Designing a nanobody against a Streptomyces regulatory protein

The target is a regulatory protein from Streptomyces, possibly one domain of it: MQTMPIDVGRLGTFLCVVPPEPRANPETGELRKDRDGNPIYVVGVAVRQADRRRADVIDISVPAEPQGIAEGMPVLVNHLVATYWQIGDRSGIAFRASTITPAGPPAGPSASSSGNRGKSGGDA

The starting nanobody, numbered sequentially rather than by an antibody scheme: QVQLVESGGGLVQAGGSLRLSCAASGFTDDFILDYWYRQAPGKEREWVAAILEDGPIYEYADSVKGRFTISRDNAKNTVYLQMNSLKPEDTAVYYCYVNSSKHYWGQGTQVTVSA

Structure prediction before any mutation:
């Protein structure tokens, strides 16, 4: 078994440390696309397992550009899959997810988009 | 039914180029690592190159680095091997291979490089 789904609920917290960038073939510069023609993006994510003090940093490929992702932001990683590869005496694990989204409710200045309940200065 | 079908082999003079294709059909698996292997007469099958569908993997055997380029068109589920600066020692049957839920091999395509 080379490609394995990962139970993300057992990994603890995910933090964006490198914002989304398109993935390209390093030798030709051609941008990669998934089977549906979506451009592939990569996100650098710090992962701290619940019972460990250290974080690991991994790159996760996703189809289409994730929206609303910035450095330092907690994220939800959905349908994380790992592929173990071995080629000669080199080996590693590559990661892909179906989506990466902001974790938790928005905080801060985007509150102006919360409808008209909180019109500035108008409280009765 | 899963099938891997190679094409693009042939006879070429040393220093020439060929582009191999491997079209995959019947797969339901994704995030697939595709390999090219080759087998020269009287030799064991050897790895040539590998590419991961959506991931960062582009790997080459030392004997082909700088001359061969692997690529993938995910929409067509097709992997390519661009072979430049071909040498007589590149003469072999070239196979595509996928290791996913099972091991899948193509039937192979002959590449012959004349001196």
């Amino acid at each position: 078994m080379q490609t394995m789904p990962i139970d993300v609920g057992r990994l603890g917290t995910f933090l964006c440390v490198v914002p989304p960038e398109p993935r390209a073939n390093p030798e030709t510069g051609e941008l990669r696309k998934d089977r549906d023609g979506n451009p592939i993006y990569v996100v650098g994510v710090a992962v701290r397992q619940a019972d460990r003090r250290r974080a690991d940093v991994i790159d996760i490929s996703v189809p289409a550009e994730p929206q609303g992702i910035a450095e330092g932001m907690p994220v939800l990683v959905n349908h994380l899959v790992a592929t173990y590869w071995q080629i000669g005496d080199r080996s590693g694990i590559a990661f892909r997810a179906s989506t990466i989204t902001p974790a938790g409710p928005p905080a801060g200045p985007s509150a102006s988009s919360s409808g008209n309940r909180g019109k500035s200065g108008g409280d009765a | 039914q899963v099938q891997l079908v190679e094409s693009g082999g042939g006879l070429v003079q040393a220093g020439g180029s060929l582009r191999l294709s491997c079209a995959a059909s019947g797969f339901t698996d994704d995030f697939i690592l595709d390999y090219w292997y080759r087998q020269a007469p009287g030799k064991e099958r050897e790895w040539v190159a590998a590419i991961l569908e959506d991931g960062p993997i582009y790997e080459y055997a030392d004997s082909v680095k700088g001359r061969f380029t692997i690529s993938r068109d995910n929409a067509k589920n097709t992997v390519y091997l661009q072979m430049n600066s071909l040498k007589p020692e590149d003469t072999a049957v070239y196979y595509c291979y996928v290791n996913s839920s099972k091991h899948y091999w193509g039937q192979g395509t002959q590449v012959t490089v004349s001196a």

All structures and outcomes here come from a structural model and remain unverified predictions.

What happens when the binder takes D30N, F31Y, D54Q and Y58M? It underperforms the starting design in silico by a wide margin, and cannot be placed reliably on the target. The original D30 and D54 both form salt bridges with the target's R96, so neutralizing them may contribute. The starting design remains the incumbent, the best so far, on which each step builds.

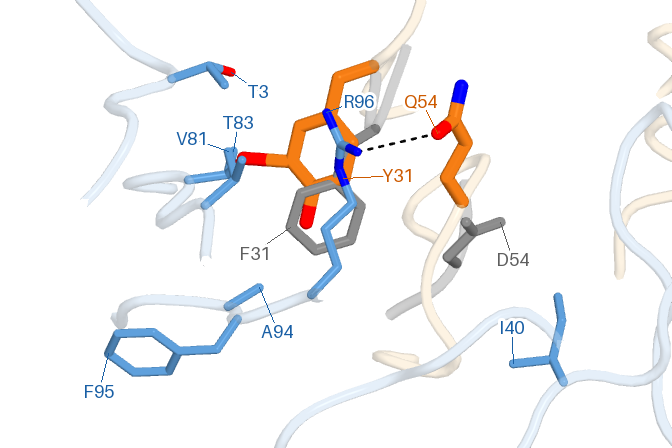
Binder mutations D54Q and F31Y near target I40, T83 and R96, with old side chains gray, new ones orange and target residues blue. Only one of the repeated predictions is pictured each time, with dashes for its possible hydrogen bonds; the discussion ignores those that don't recur across predictions.

How does the binder fare with D30S, L52R, P56A and N99R? It heavily underperforms in silico, with no dependable pose. Removing an acid and adding arginines plausibly suits this site poorly, since the target already presents R23, R32, R35 and R96.

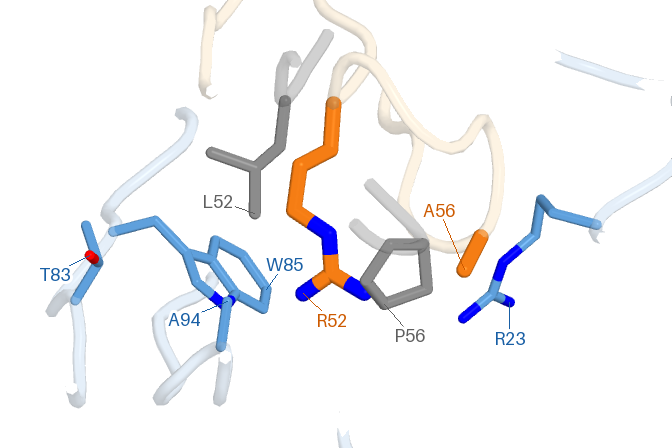
L52R and P56A, with target R23, T83 and W85.

What about F31Y, I32P and Y58W? This variant underperforms in silico. The binder's F31 lies against target T83, A94, F95 and R96, whereas tyrosine keeps only R96, perhaps because its hydroxyl fits the patch badly. Binder W58 spreads across the target's R23 to P26 but lacks Y58's hydrogen bond to target R32. Binder position 32 only grazes the target either way.

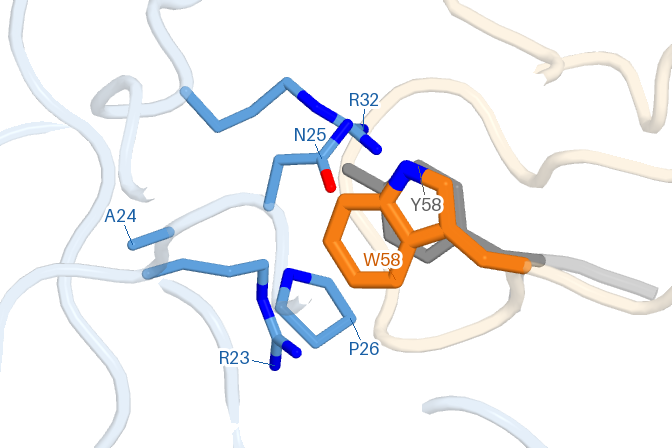
Y58W beside target R23 to P26 and R32.

Where do I32Y, D54E, Y58R and N99Q lead? The design underperforms badly in silico, and its position becomes uncertain. Binder Y58 rests on and hydrogen-bonds to the target's R32, so an arginine there could bring repulsion.

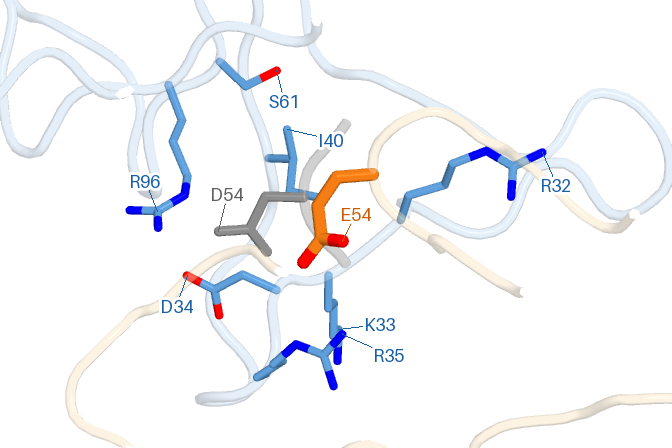
D54E among target R35, I40, S61 and R96.

Suppose the step is L33M, A50S, D54V and E59L? In silico it underperforms, leaving no trustworthy pose. The binder gives up the acids that pair with target R96 and R90, and its A50, which rests on target I87, turns polar. Any of these could matter.

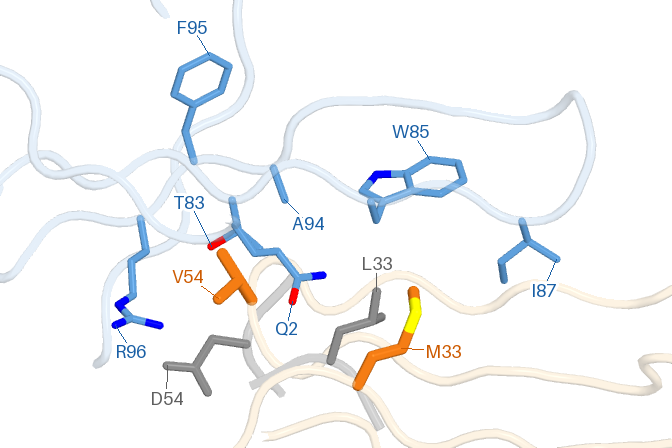
D54V and L33M, with target W85, I87 and R96.

How do D29W, F31L, P56Y and I57F do? They underperform in silico, and the model cannot settle on a placement. Most add bulk, which might crowd the spots where binder P56 meets target R23 and binder I57 meets target W85.

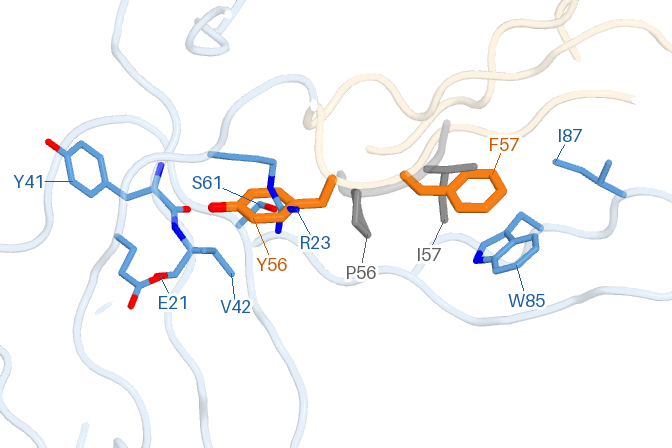
P56Y and I57F laid onto the earlier design's pose, near target R23 and W85.

What comes of D30E, L33Y, D54N and P56E? The variant underperforms severely in silico, with no clear pose. Binder L33 packs against the target's W85, where tyrosine may be too large, though the neighboring changes could equally be responsible.

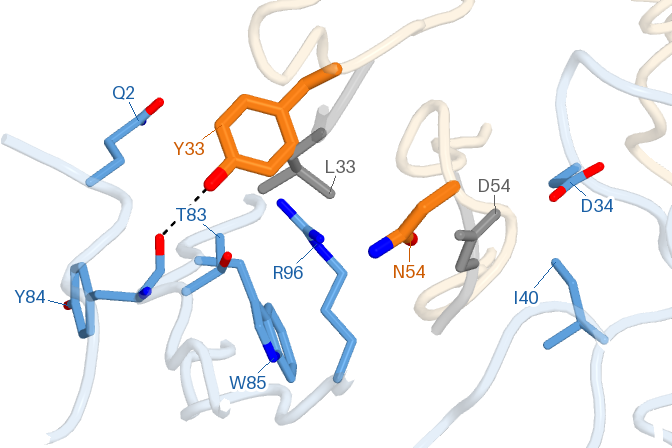
D54N and L33Y, with target I40, W85 and R96.

And D29E, F31Y, L33A and D54E? This set also underperforms by far in silico, and docks uncertainly. The binder's acids keep their charge, but its F31 and L33 both change, possibly spoiling the packing around target T83 and W85.

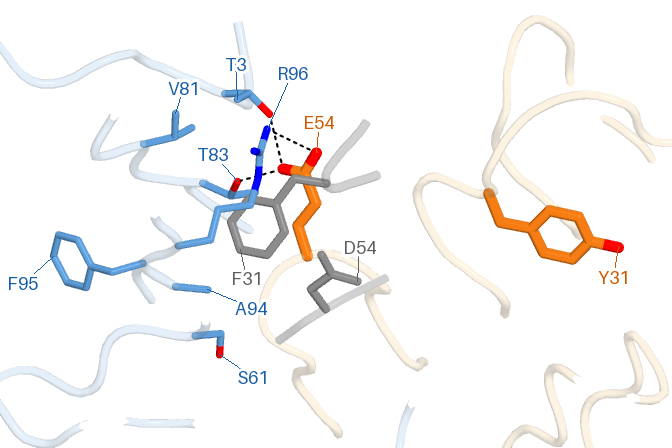
D54E and F31Y near target S61, T83 and R96.

What if E53P, D54E and G55L come together? The result greatly underperforms in silico and has no reliable pose. In the incumbent, the binder's E53 makes a backbone hydrogen bond to target R32 and a salt bridge to target R35. Proline removes the charge and constrains CDR2, which may distort that loop.

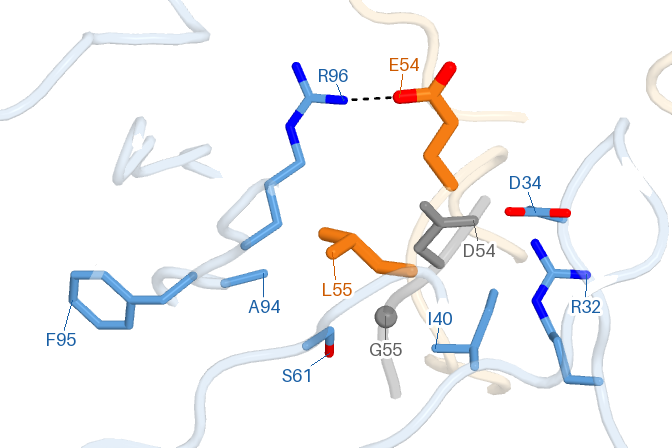
D54E and G55L near target R32, I40 and R96.

How does CDR2 respond to D54Y, P56G and I57V? This design outperforms the incumbent in silico, and all three mutations carry forward. Binder Y54 gives up the salt bridge to target R96 but keeps the backbone hydrogen bonds to target R23 and S61, and packs against target D34, I40, S61, V62 and R96. The binder's D29 takes over the pairing with R96, though some backbone bonds to target R32 and R35 disappear. Binder V57 stays on target W85, while G56 hardly reaches the target. A broad ring may suit position 54 better than the smaller residues tried, but no variant isolates it.

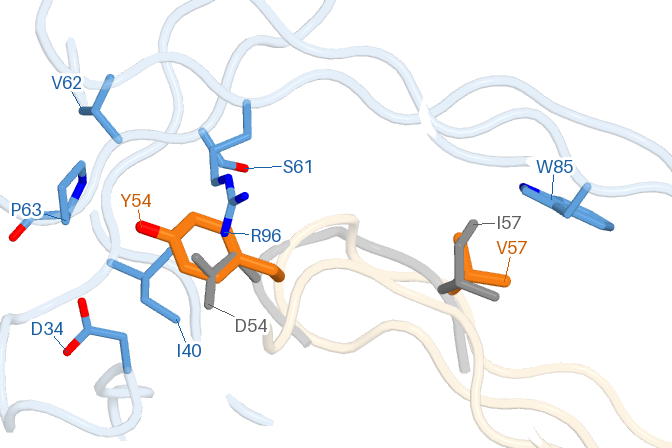
D54Y and I57V, with target I40, S61, W85 and R96.

What do L33I, E53D, G55L and N99E bring? They outperform the incumbent in silico and are kept. The pose shifts: binder I33 trades target W85 for M1 and I87, while L55 packs on target W85 and A94, which glycine has no side chain to do. Binder D53 retains a salt bridge to target R32, and E99 hydrogen-bonds to the backbone of target M1. The added hydrophobic packing may outweigh the loss of D29's and D30's salt bridges to target R96. G55L appeared in a losing set earlier, a reminder that a group's outcome says little about each member.

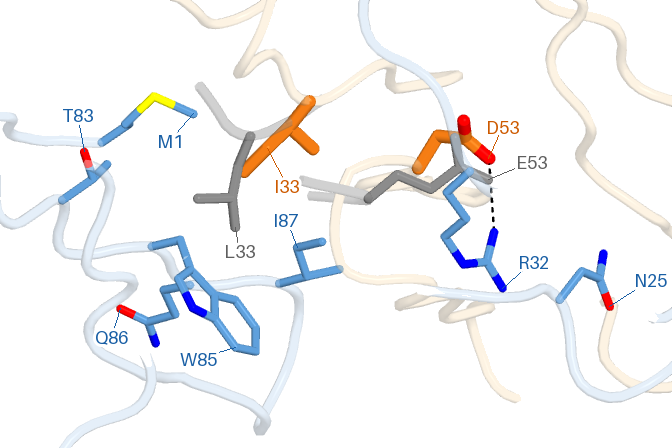
L33I and E53D, with target M1, R32, W85 and I87.

What follows from D29K, D30S, F31E and D53E? In silico the variant underperforms sharply, without a credible pose. The binder's F31 now lies against target M1, T83, W85, A94 and R96, a largely nonpolar surface likely to be a poor home for glutamate.

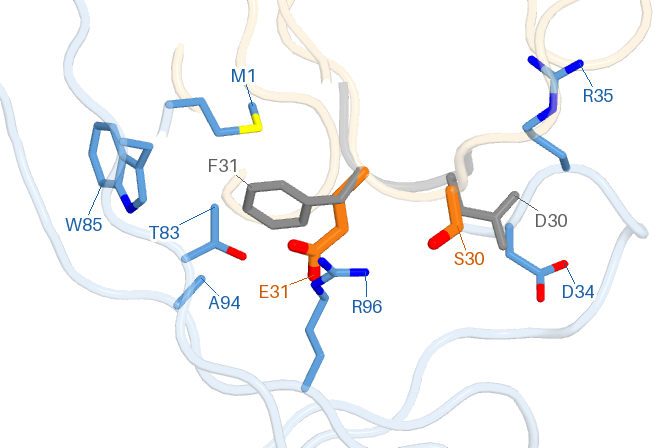
F31E and D30S laid onto the earlier design's pose, near target R35, W85 and R96.

How about D29E, F31M, L52Q and E59Y? These too underperform heavily in silico, leaving the placement unresolved. The binder loses its F31 ring, the leucine resting on target W85, and E59's salt bridge to target R90, so several causes are plausible.

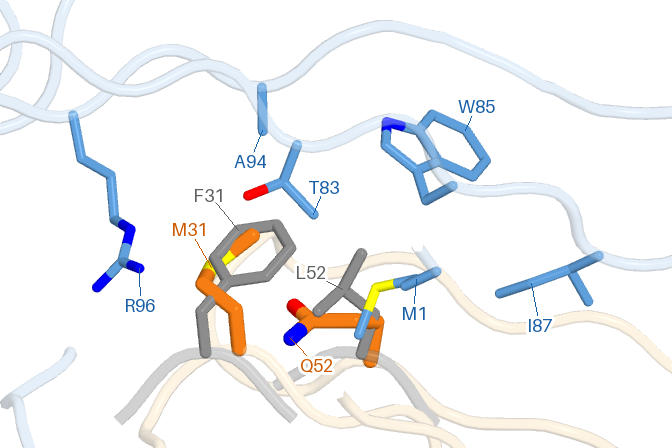
F31M and L52Q near target M1, W85 and R96.

What is the effect of Y58I, S100T and K102G? The variant runs about level with the incumbent in silico and is not kept. Binder position 58 loses its hydrogen bond to target R32, while binder D53 gains a backbone one, perhaps compensating. The two CDR3 positions have little or no contact with the target.

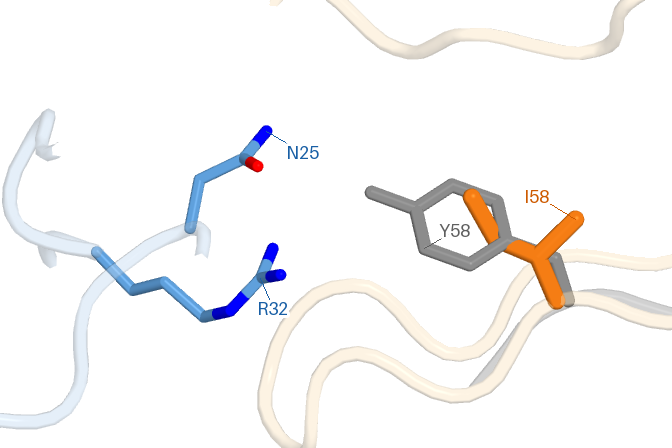
Y58I, with target N25 and R32.

Where do F27L, I33L and G56R leave the design? It underperforms in silico by a large margin. Binder R56 adds packing on target R23, N25 and R32, plus hydrogen bonds to the target's backbone, and L33 keeps I33's partners. But binder positions 27 and 30 lose their hydrogen bonds to target R35. That loss, or a positive charge set among arginines, may outweigh the new contacts.

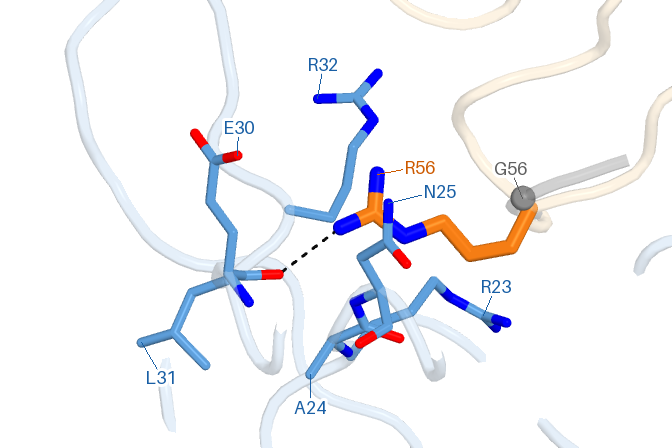
G56R among target R23, N25, E30 and R32.

What happens with F31L, L55N and V57R? They substantially underperform in silico. The pose moves, and binder positions 31 and 55 both leave the target's W85. Binder R57 stays on W85 but loses valine's contact with target R90. New contacts form elsewhere, yet apparently do not replace the hydrophobic cluster.

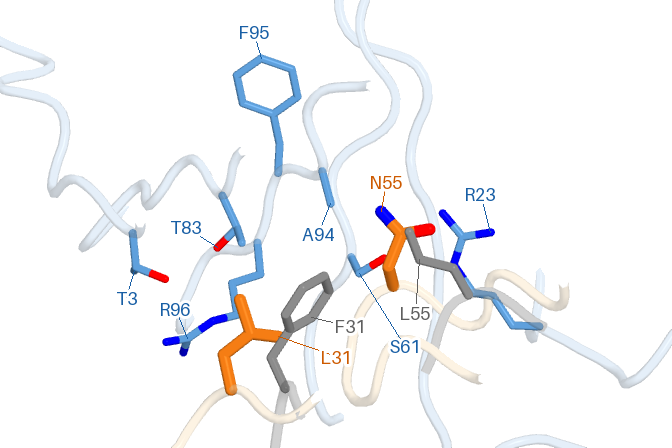
F31L and L55N near target R23, T83, A94 and R96.

And if the step is D29L, G56L and V57T? It underperforms steeply in silico, with no convincing pose. Binder D29 and G56 only skim the target, so their contacts explain little. Leucine may restrict a turn that glycine allows, and threonine puts a hydroxyl where valine meets target W85 and R90.

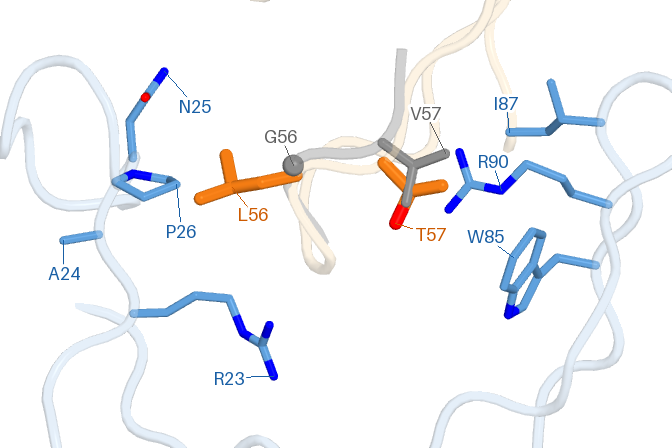
V57T and G56L, with target R23, W85 and R90.

What does D34V do alongside Y58I, S100T and K102G? The combination outperforms the incumbent in silico and replaces it. Since the other three alone made little difference, the binder's D34V appears to supply the gain in this background. Neither residue at that position holds a steady target contact, so the contacts give no direct explanation. The effect may be indirect: binder D29 regains its salt bridge to target R96, and binder W47 packs on target I87.

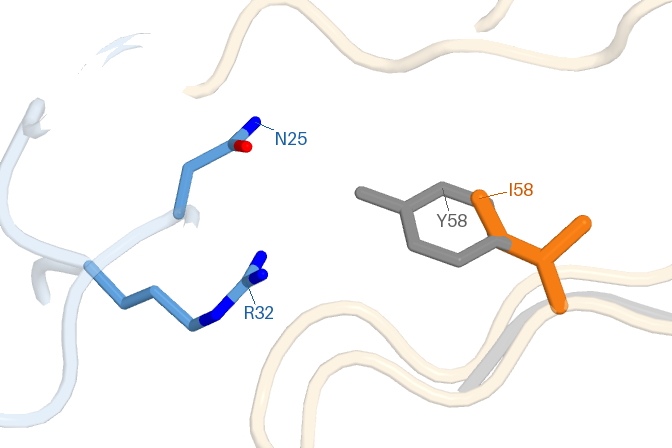
Y58I beside target N25 and R32.

What about D30G, D53E and V57G? The design underperforms dramatically in silico and lacks a dependable pose. The glycines remove side chains that meet the target's D34 and R35 on one side and W85 and R90 on the other, while a longer acid at binder position 53 might disturb its hold on target R32.

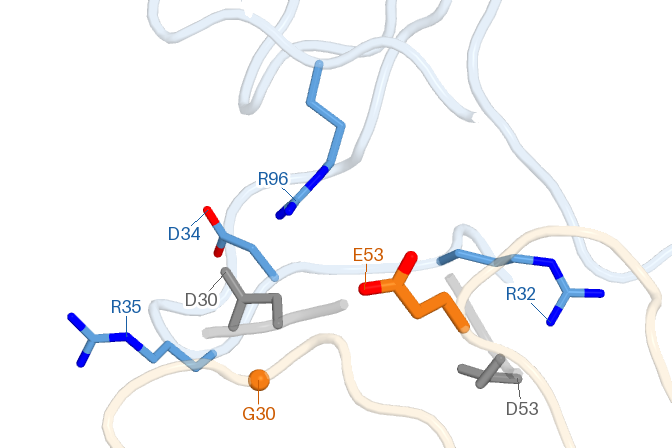
D53E and D30G laid onto the earlier design's pose, near target R32, D34 and R35.

The best design overall is the incumbent that gained D34V, Y58I, S100T and K102G. It far outperforms the start in silico, with a confidently predicted interface: QVQLVESGGGLVQAGGSLRLSCAASGFTDDFIIVYWYRQAPGKEREWVAAILDYLGVIEYADSVKGRFTISRDNAKNTVYLQMNSLKPEDTAVYYCYVETSGHYWGQGTQVTVSA

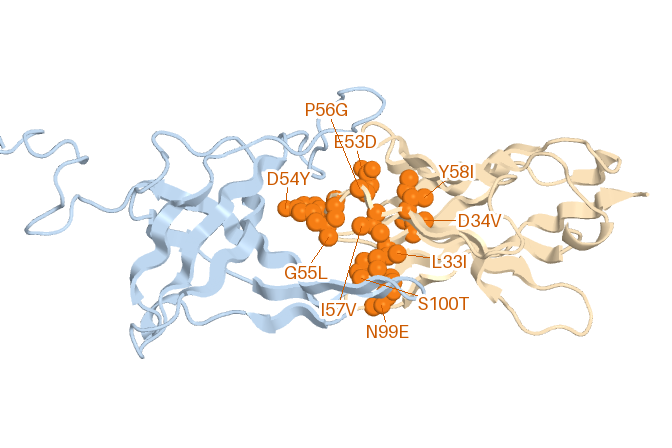
The final complex, with target pale blue, binder pale orange and side chains that differ from the start as orange spheres.

The predictions favor a hydrophobic center with acids around it. The binder's F31, L52, L55 and V57 gather on the target's W85, while its I33, W47 and A50 cover the target's I87. An aromatic ring at binder position 54 lies against target I40, S61 and R96. Around these, binder D29, D53 and E59 pair with target R96, R32 and R90 respectively, binder D30 hydrogen-bonds to the backbone of target R35, and binder E99 to that of target M1. Away from direct contact, valine is favored over aspartate at binder position 34.

The predictions argue against adding positive charge near the target's arginines, putting polar residues against its W85, or placing bulk at binder position 56. Every step that replaces the binder's D30 or F31 also underperforms. Because these mutations all come in groups, the warnings describe patterns rather than isolated effects.